Interviewer: What is the target?

Designer: A putative pterin-4-alpha-carbinolamine dehydratase from Photobacterium, possibly just one domain of it.

Interviewer: And the site?

Designer: A largely helical surface, with neighbouring loops and the N-terminus. The structures and binding effects we discuss are all computed predictions, not measurements.

Interviewer: The target sequence is: MTSLDKLKCEACHSGSPKLSDDVLAEYMEALPEWQVINPNGVNRITRTFKFSNYKQAWEFSNKVSQLAEEEFHHPTLVLEWGKVTVTWWTHDIKGIHLNDVICAKNTEKLFLS

The starting antibody Fv is: VH: EVKLLESGPGLVQPSQTLSLTCTVSGFSLTYYIVSWVRQPPGKGLEWIAAILFNGITEYNSALKSRLSINRDTSKSQVFLKMNSLQTEDTAIYFCTRSKLELFPEYWGPGTMVTVSS VL: DIQMTQSPPSLSASLGDKVTITCQASQDIYIYIAWYQQKPGKAPRQLIRYISRLLLGTPSRFSGSGSGRDFSFSISNVASEDIASYYCLQVFDLATFGAGTKLEIK

In silico complex, binder last:
Amino acid sequence: MTSLDKLKCEACHSGSPKLSDDVLAEYMEALPEWQVINPNGVNRITRTFKFSNYKQAWEFSNKVSQLAEEEFHHPTLVLEWGKVTVTWWTHDIKGIHLNDVICAKNTEKLFLS
Amino acid sequence: EVKLLESGPGLVQPSQTLSLTCTVSGFSLTYYIVSWVRQPPGKGLEWIAAILFNGITEYNSALKSRLSINRDTSKSQVFLKMNSLQTEDTAIYFCTRSKLELFPEYWGPGTMVTVSS
Amino acid sequence: DIQMTQSPPSLSASLGDKVTITCQASQDIYIYIAWYQQKPGKAPRQLIRYISRLLLGTPSRFSGSGSGRDFSFSISNVASEDIASYYCLQVFDLATFGAGTKLEIK
């Protein structure tokens, strides 16, 4: 059991702080396989996970969906044959919250396990 | 600029309680992990405790029964207590900062603690 | 609890040599290993994280490799400023340093 397994998303509302660009850049150093994208001016963090077939990709997408329900914080998921694209962001603040970084790290750990 | 500074008693006697303070600046305790690492003279590094940015604490299993770590986020301070000191607890104690892993990325200069009767 | 077995405890090298230090974890730690340098009287400095990723400012003659339980740290073209102790650190579950390797230049 890792210390990061104890990190939990907290409740978030429109007044919750988004990460500054400098702090986000620092956290992205701990997420080297993820990238920041900015569709329509809103920062999001995204990664595509690759698999041998659709069934493996589908099983992974279910694990991510289960994580999202446990944390009550939900990503965009795109399931395709042999890949899942996972994108974390916080709608209420239109940007990246610490929750998104925590969930990205936990998504990565689901993939490694 | 990120800075961490340890302060402590220097010399303590066996069976007493060690109290250490780490004062931080240049970052918020609510976004980063602070850990304590010690090093006995001439020996290796030993991680001993951490407080996560959500306030959860983690301890080295061998030392857990004697340790407590806590913080005051408004004062930018982290506190370590160690009970029932022995001479083997003589070490330099470092305060460190990490992001998402317990990898120390920034270190204080350390404070020497000598446990001697 | 995860143990890190670091070898050798000390090394003596000539300038320009290549040296290698190893760490073996008691279980899989995936990518969650870093390497630290500590010069006498100073706090440690992180050189490498996530097996092989050099921090900014780490000379390219330093390298890391490995997978699973078995990891290596190498210095090519050893220089006099490399006199230090070197430690691996796992952070997959809590944090555990290896015992360290003292590098000397003969």
């Amino acid at each position: 059991m890792t210390s990061l397994d104890k990190l939990k998303c907290e409740a978030c509302h429109s007044g919750s702080p988004k990460l500054s660009d400098d702090v986000l850049a620092e956290y992205m150093e701990a997420l080297p396989e993820w990238q920041v994208i900015n569709p329509n001016g809103v920062n999001r963090i995204t990664r595509t996970f690759k698999f041998s077939n659709y069934k493996q990709a589908w099983e992974f997408s279910n694990k991510v969906s289960q994580l999202a329900e446990e944390e009550f914080h939900h990503p965009t998921l795109v399931l395709e044959w042999g890949k899942v694209t996972v994108t974390w962001w916080t709608h209420d603040i239109k940007g990246i919250h610490l929750n998104d970084v925590i969930c990205a790290k936990n998504t990565e750990k689901l993939f490694l396990s | 600029e990120v800075k961490l500074l340890e302060s402590g008693p220097g010399l303590v006697q066996p069976s007493q309680t060690l109290s250490l303070t780490c004062t931080v600046s240049g970052f918020s305790l609510t976004y980063y992990i602070v850990s304590w690492v010690r090093q006995p003279p001439g020996k290796g590094l030993e991680w001993i405790a951490a407080i996560l940015f959500n306030g959860i604490t983690e301890y080295n299993s061998a030392l857990k029964s004697r340790l407590s770590i806590n913080r005051d986020t408004s004062k930018s301070q982290v506190f370590l207590k160690m009970n029932s000191l022995q001479t083997e607890d003589t070490a330099i104690y470092f305060c460190t900062r990490s992001k998402l892993e317990l990898f120390p990325e920034y270190w204080g200069p350390g404070t020497m603690v000598t446990v001697s009767s | 609890d995860i143990q890190m077995t670091q070898s050798p405890p000390s090394l003596s090298a000539s300038l320009g040599d290549k040296v290698t230090i190893t760490c073996q974890a008691s279980q899989d730690i995936y990518i969650y290993i870093a390497w630290y340098q500590q010069k006498p009287g100073k706090a440690p400095r992180q050189l490498i994280r996530y097996i092989s990723r050099l921090l900014l400012g780490t000379p390219s003659r330093f390298s890391g490799s490995g997978s699973g339980r078995d990891f290596s740290f190498s210095i090519s073209n050893v220089a006099s400023e490399d006199i230090a102790s070197y430690y691996c650190l796992q952070v997959f579950d809590l944090a555990t340093f290896g015992a360290g390797t003292k590098l000397e230049i003969k």

How do we name residues?

Designer: Sequentially along each chain, without an antibody numbering scheme. Binder residues carry VH or VL, and the others belong to the target.

Interviewer: The opening round is VH Glu58Thr/Arg97His, in CDR-H2 and CDR-H3. The starting template has no reliable docking position, so their contacts are unknown. A help, a hindrance, or neither?

Designer: A predicted hindrance. The variant doesn't dock reliably either, so no contact explains it, and neither change can be singled out.

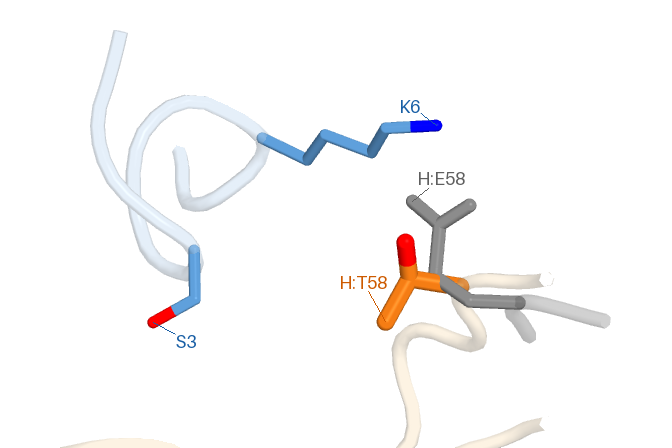
VH Glu58Thr near target Ser3 and Lys6, with the old side chain gray, the new one orange and target residues blue. Dashes in these pictures mark polar contacts in a single prediction; the description keeps to bonds found in a majority of the models.

Interviewer: What happens to binding with VL Tyr32Leu, in CDR-L1, again without known contacts?

Designer: It is predicted to go down. Leucine gives up the ring and hydroxyl, but with the pose still uncertain, the cause is unclear.

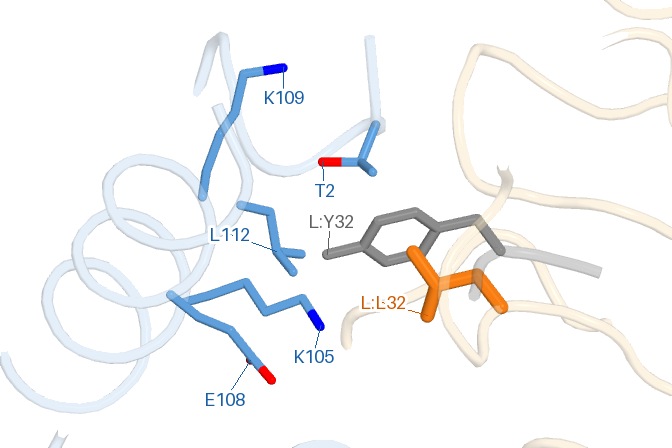
VL Tyr32Leu near target Lys105, Glu108 and Leu112.

Interviewer: VH Glu101Asp shortens a CDR-H3 acid whose partners are also unknown. Up, down, or flat?

Designer: Sharply up in the prediction, and this becomes the template. A confident pose emerges, with VH Asp101 forming a salt bridge to Lys105. Being one carbon shorter, it probably holds the charge at a better distance.

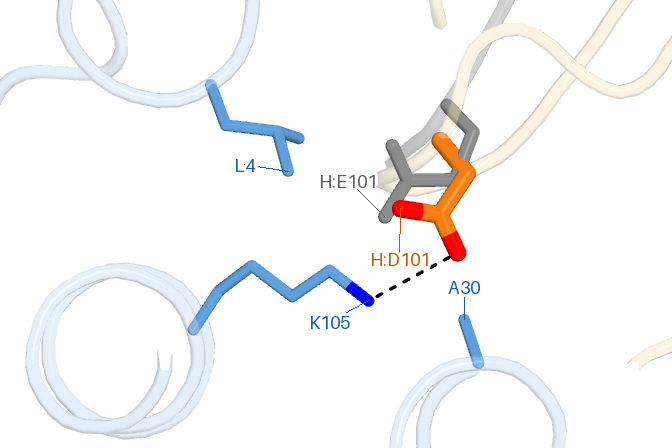
VH Glu101Asp near target Leu4, Ala30 and Lys105.

Interviewer: VL Tyr32 now rests against Met1 and Lys105 and hydrogen-bonds to Lys105 and Glu108. Your verdict on VL Tyr32Asn?

Designer: A large predicted hindrance, and the defined pose is lost. Asparagine can hydrogen-bond, but probably lacks the reach and surface of the ring.

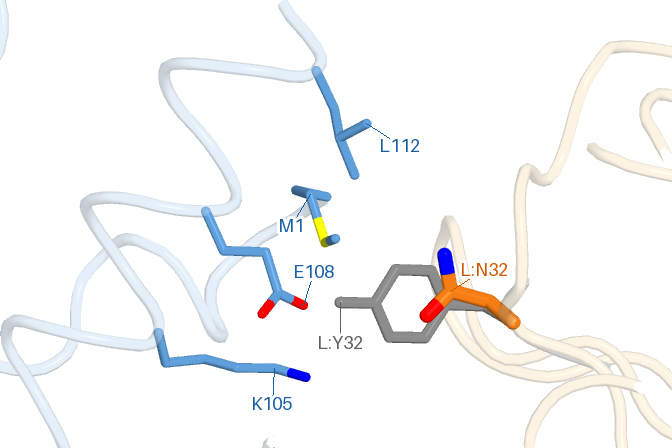
VL Tyr32Asn near target Met1, Lys105 and Glu108.

Interviewer: VH Asp101 has its salt bridge, and VL Phe92 in CDR-L3 lies against Met1, with a hydrogen bond between their backbones. What happens with VH Asp101Gly/VL Phe92Trp?

Designer: Predicted binding falls steeply, and docking becomes uncertain. Glycine cannot pair with Lys105, a plausible cause, but the larger tryptophan may share the blame.

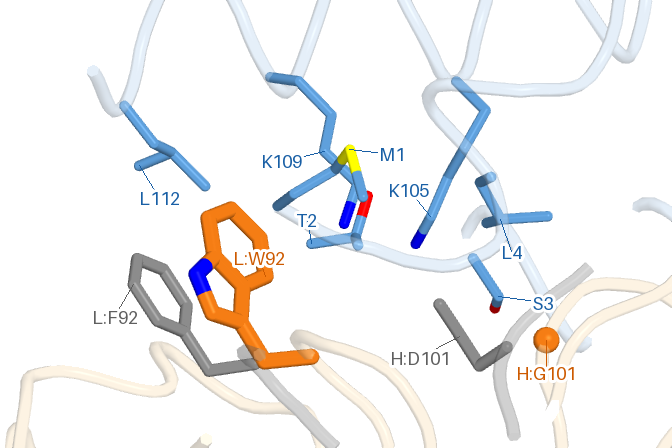
VH Asp101Gly/VL Phe92Trp near target Met1, Thr2 and Lys105.

Interviewer: VH Asn54, in CDR-H2, only grazes Lys6, Leu7 and Lys8. Up, down, or flat after VH Asn54Asp?

Designer: Flat, as modelled, so the template stays. The aspartate brushes Leu7 and Lys8, and VH Leu52 picks up Ser3. No salt bridge forms, so the nearby lysines apparently offer the new charge little.

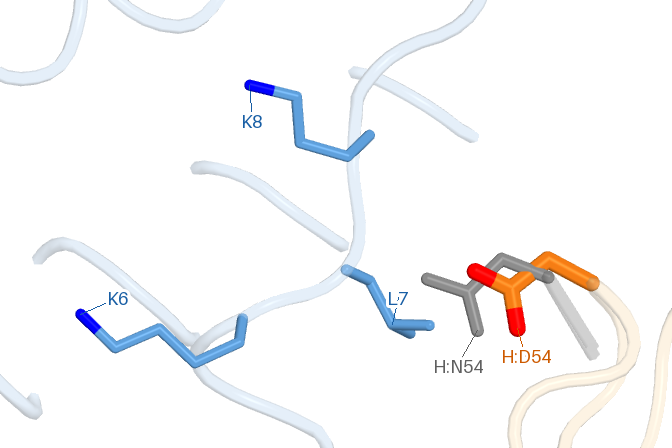
VH Asn54Asp near target Lys6, Leu7 and Lys8.

Interviewer: VH Leu100, in CDR-H3, nestles among Tyr27, Ala30, Leu31 and Val101. Does VH Leu100Met help or hinder?

Designer: It is expected to hinder. Methionine trades Leu31 for Lys105, VL Phe92 loses its packing with Met1, and VH Glu105 comes near the like-charged Glu29. Branched leucine probably fits this hydrophobic patch better.

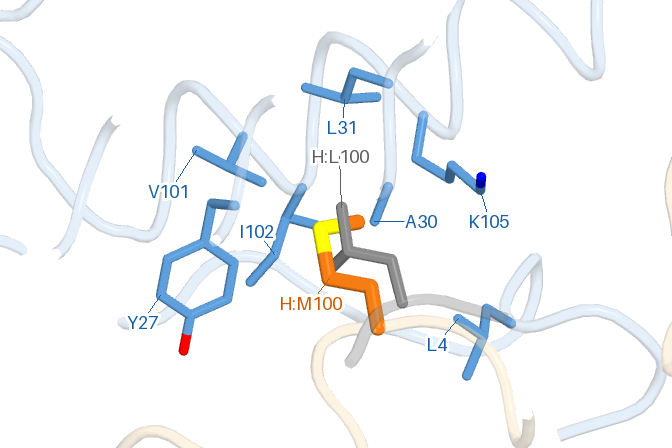
VH Leu100Met near target Tyr27, Ala30, Leu31 and Val101.

Interviewer: Back to VL Tyr32, with its hydrogen bonds to Lys105 and Glu108. What happens with VL Tyr32Phe?

Designer: Predicted binding drops a long way, and the pose dissolves. Only the hydroxyl is missing, which suggests those bonds matter greatly. Together with asparagine and leucine, this argues for needing both ring and hydroxyl.

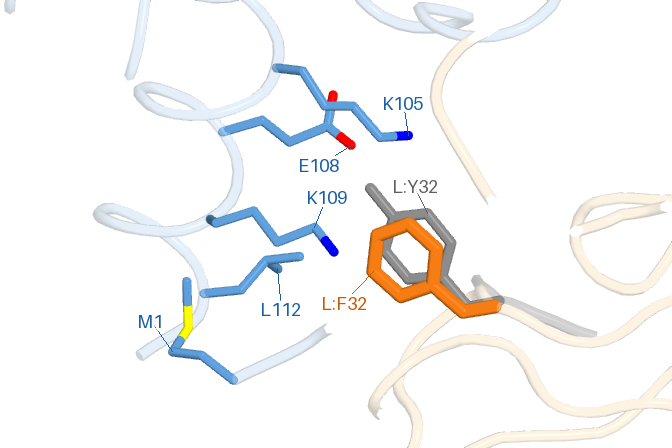
VL Tyr32Phe near target Met1, Lys105 and Glu108.

Interviewer: VH Leu100Phe puts a ring where leucine meets that hydrophobic patch. Up, down, or flat?

Designer: Far down in the prediction. Phenylalanine keeps all of leucine's partners and adds Leu4 and Lys105, so touching more isn't enough. As with methionine, the shape is probably a poorer match.

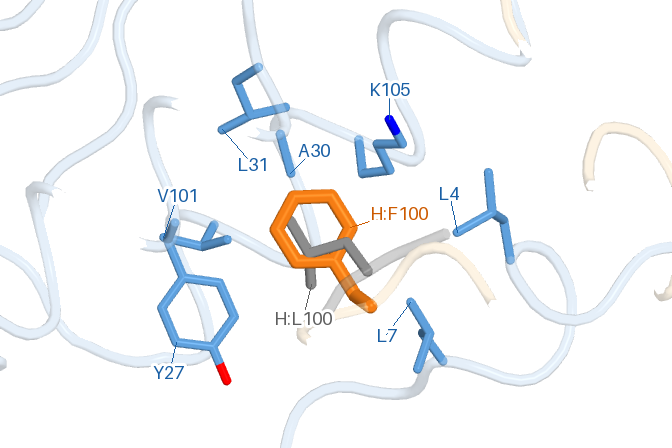
VH Leu100Phe near target Leu4, Tyr27, Leu31 and Val101.

Interviewer: VH Tyr31, in CDR-H1, leans on Leu98, and its backbone hydrogen-bonds to Tyr27. Your verdict on VH Tyr31Met?

Designer: A predicted help, and the new template. The backbone bond survives, while the Leu98 contact goes, as does the packing of VL Phe92 with Met1. These contacts don't explain the gain.

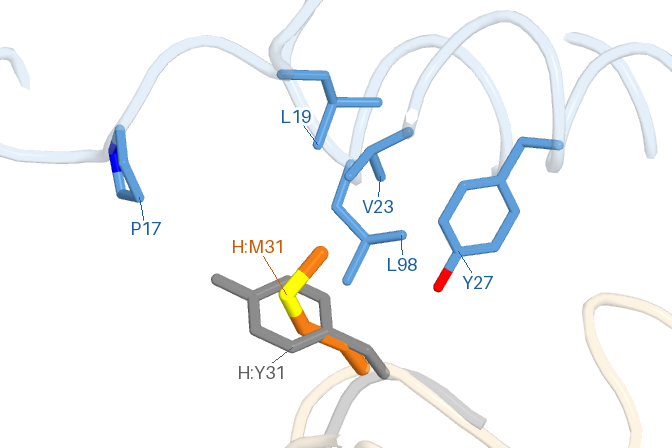
VH Tyr31Met near target Val23, Tyr27 and Leu98.

Interviewer: VH Leu102, in CDR-H3, sits against Ser3. What happens with VH Leu102Phe?

Designer: Binding likely goes down. Phenylalanine finds no lasting target contact, although VL Tyr50 gains a hydrogen bond to the Ala30 backbone. The ring may be too bulky to sit where leucine does.

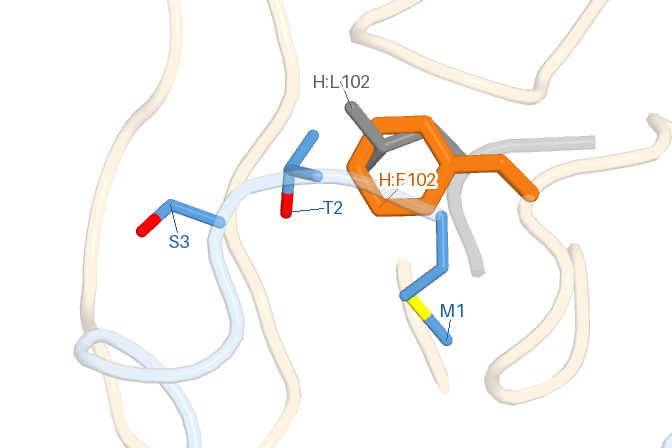
VH Leu102Phe near target Met1, Thr2 and Ser3.

Interviewer: VH Ile56, in CDR-H2, touches Lys6. VH Lys99, in CDR-H3, lies along Glu26, Tyr27 and Ala30 and forms a salt bridge with Glu29. Up, down, or flat after VH Ile56Ala/Lys99Ile?

Designer: Up, by prediction, and both join the template. Each keeps its packing partners, though the salt bridge goes and VH Glu58 leaves Ser3. The VH Thr57 backbone now hydrogen-bonds to Lys6, and VL Tyr50 to the Ala30 backbone. Alanine may allow a closer approach, or isoleucine may suit the helix face, but their effects can't be separated.

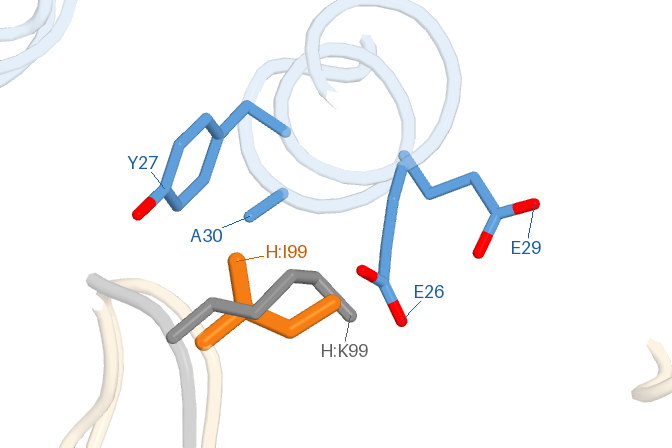
VH Lys99Ile near target Glu26, Tyr27, Glu29 and Ala30.

Interviewer: VH Leu52, in CDR-H2, contacts Lys6 and Leu7. Is VH Leu52Tyr a help, a hindrance, or neither?

Designer: A predicted help, so it carries forward. Tyrosine keeps both partners and reaches Thr2, probably covering the N-terminal stretch better. VL Arg49 also settles against Glu29, while VH Phe53 leaves Leu98 and VH Glu58 loses its salt bridge with Lys6.

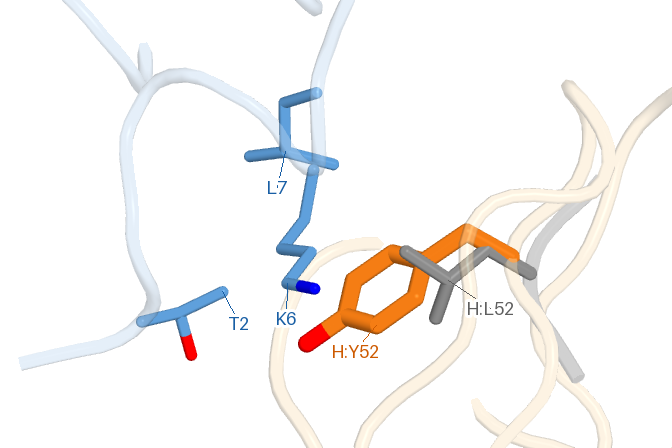
VH Leu52Tyr near target Thr2, Lys6 and Leu7.

Interviewer: VL Arg49, in the framework, has a salt bridge with Glu29. VL Asp93, in CDR-L3, touches Met1 and hydrogen-bonds to its backbone. What happens with VL Arg49Asn/Asp93Pro?

Designer: Binding likely stays put, as does the template. Neither new residue holds a steady contact, and VL Tyr30 and VH Asn54 lose their bonds to Glu33 and Lys6. But VH Asp101 gains a salt bridge with Lys109 and VH Phe53 regains Leu98, perhaps compensating.

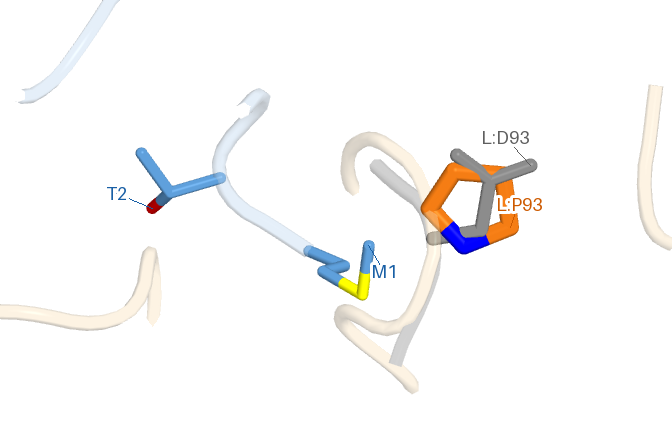
VL Asp93Pro near target Met1 and Thr2.

Interviewer: VH Tyr32, in CDR-H1, lies against Glu26 and Tyr27 and hydrogen-bonds to Glu26. Up, down, or flat after VH Tyr32Arg?

Designer: Flat in the prediction, so it isn't kept. Arginine forms a salt bridge with Glu26 and hydrogen-bonds to Tyr27, but VH Arg97 loses its own bridge to Glu26. One arginine seems simply to replace another.

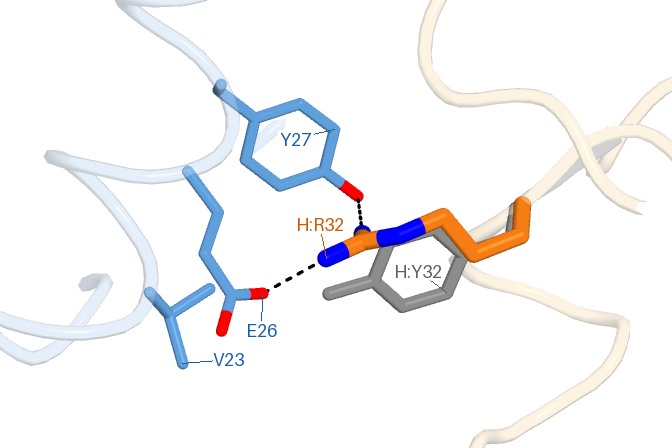
VH Tyr32Arg near target Glu26 and Tyr27.

Interviewer: VL Asp93 still holds Met1 in the template. Your verdict on VL Asp93Tyr?

Designer: Neither help nor hindrance, as computed, and the template stands. Tyrosine only skims Met1. Like the proline variant, this suggests the aspartate's hydrogen bond is dispensable.

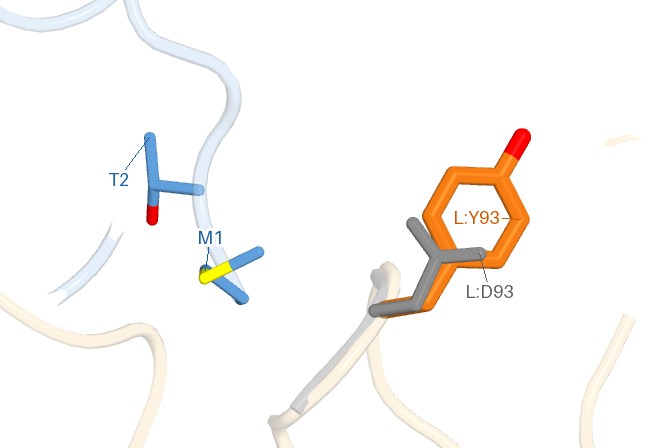
VL Asp93Tyr near target Met1 and Thr2.

Interviewer: VL Tyr50, in CDR-L2, covers Ala30 and Pro32 and hydrogen-bonds to the Ala30 backbone. What happens with VL Tyr50His?

Designer: Binding likely stays put, so tyrosine remains. Histidine keeps only Pro32, while VL Arg53 loses its packing there and VH Leu100 leaves Lys105. A smaller ring appears sufficient.

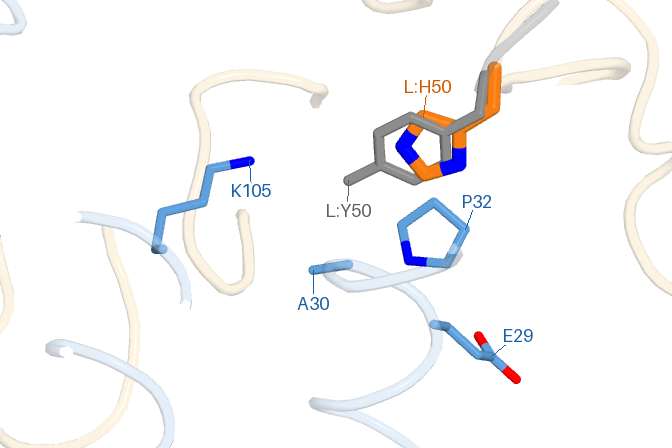
VL Tyr50His near target Ala30 and Pro32.

Interviewer: VL Tyr30, in CDR-L1, hydrogen-bonds to Glu33 and Arg47 and rests on Glu33 and Leu112. With VL Tyr50 over Ala30 and Pro32, is VL Tyr30Arg/Tyr50Lys up, down, or flat?

Designer: Predicted to be far down. Arginine makes only a hydrogen bond to the Leu112 backbone. Lysine keeps the Ala30 bond and pairs with Glu108, but sits near Lys105, and VH Leu100 loses Ala30. Lost ring packing and charge repulsion could both contribute, so neither change takes the blame alone.

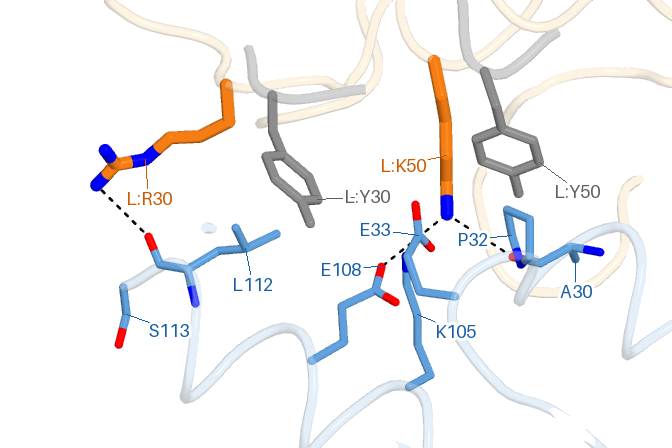
VL Tyr30Arg/Tyr50Lys near target Ala30, Glu33, Lys105, Glu108 and Leu112.

Interviewer: Which design is best overall?

Designer: The template with VH Tyr31Met/Leu52Tyr/Ile56Ala/Lys99Ile/Glu101Asp and an unchanged VL. Its modelled interface is confident, and its predicted binding far exceeds the start's.

Its sequence is: VH: EVKLLESGPGLVQPSQTLSLTCTVSGFSLTMYIVSWVRQPPGKGLEWIAAIYFNGATEYNSALKSRLSINRDTSKSQVFLKMNSLQTEDTAIYFCTRSILDLFPEYWGPGTMVTVSS VL: DIQMTQSPPSLSASLGDKVTITCQASQDIYIYIAWYQQKPGKAPRQLIRYISRLLLGTPSRFSGSGSGRDFSFSISNVASEDIASYYCLQVFDLATFGAGTKLEIK

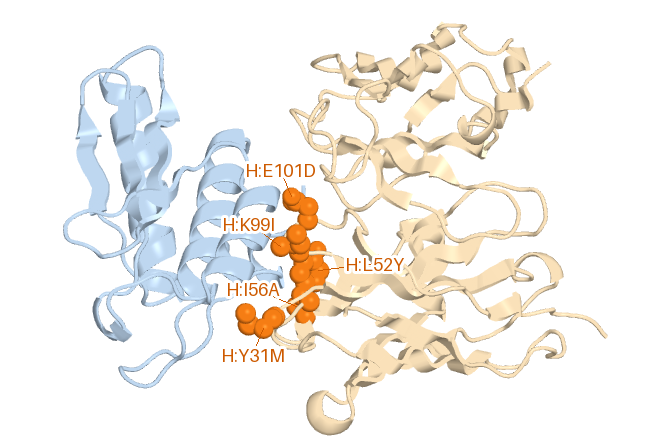
The whole final complex, with the target pale blue, the binder pale orange and side chains that differ from the start as orange spheres.

Interviewer: So what does this target want from a binder?

Designer: The predictions favor three anchors: a short acid at VH 101 for Lys105, tyrosine at VL 32 bonding to Lys105 and Glu108, and leucine at VH 100 against Tyr27, Ala30, Leu31 and Val101. Around them, they favor tyrosine at VH 52, methionine at VH 31, leucine at VH 102, and alanine at VH 56 together with isoleucine at VH 99.

VH 32 and 54 and VL 49, 50 and 93 look more tolerant. The predictions argue against bulky rings at VH 100 or 102, removing the VL Tyr32 hydroxyl, and replacing both VL Tyr30 and Tyr50 with positive charges. Fit seems to matter more than added contacts or salt bridges.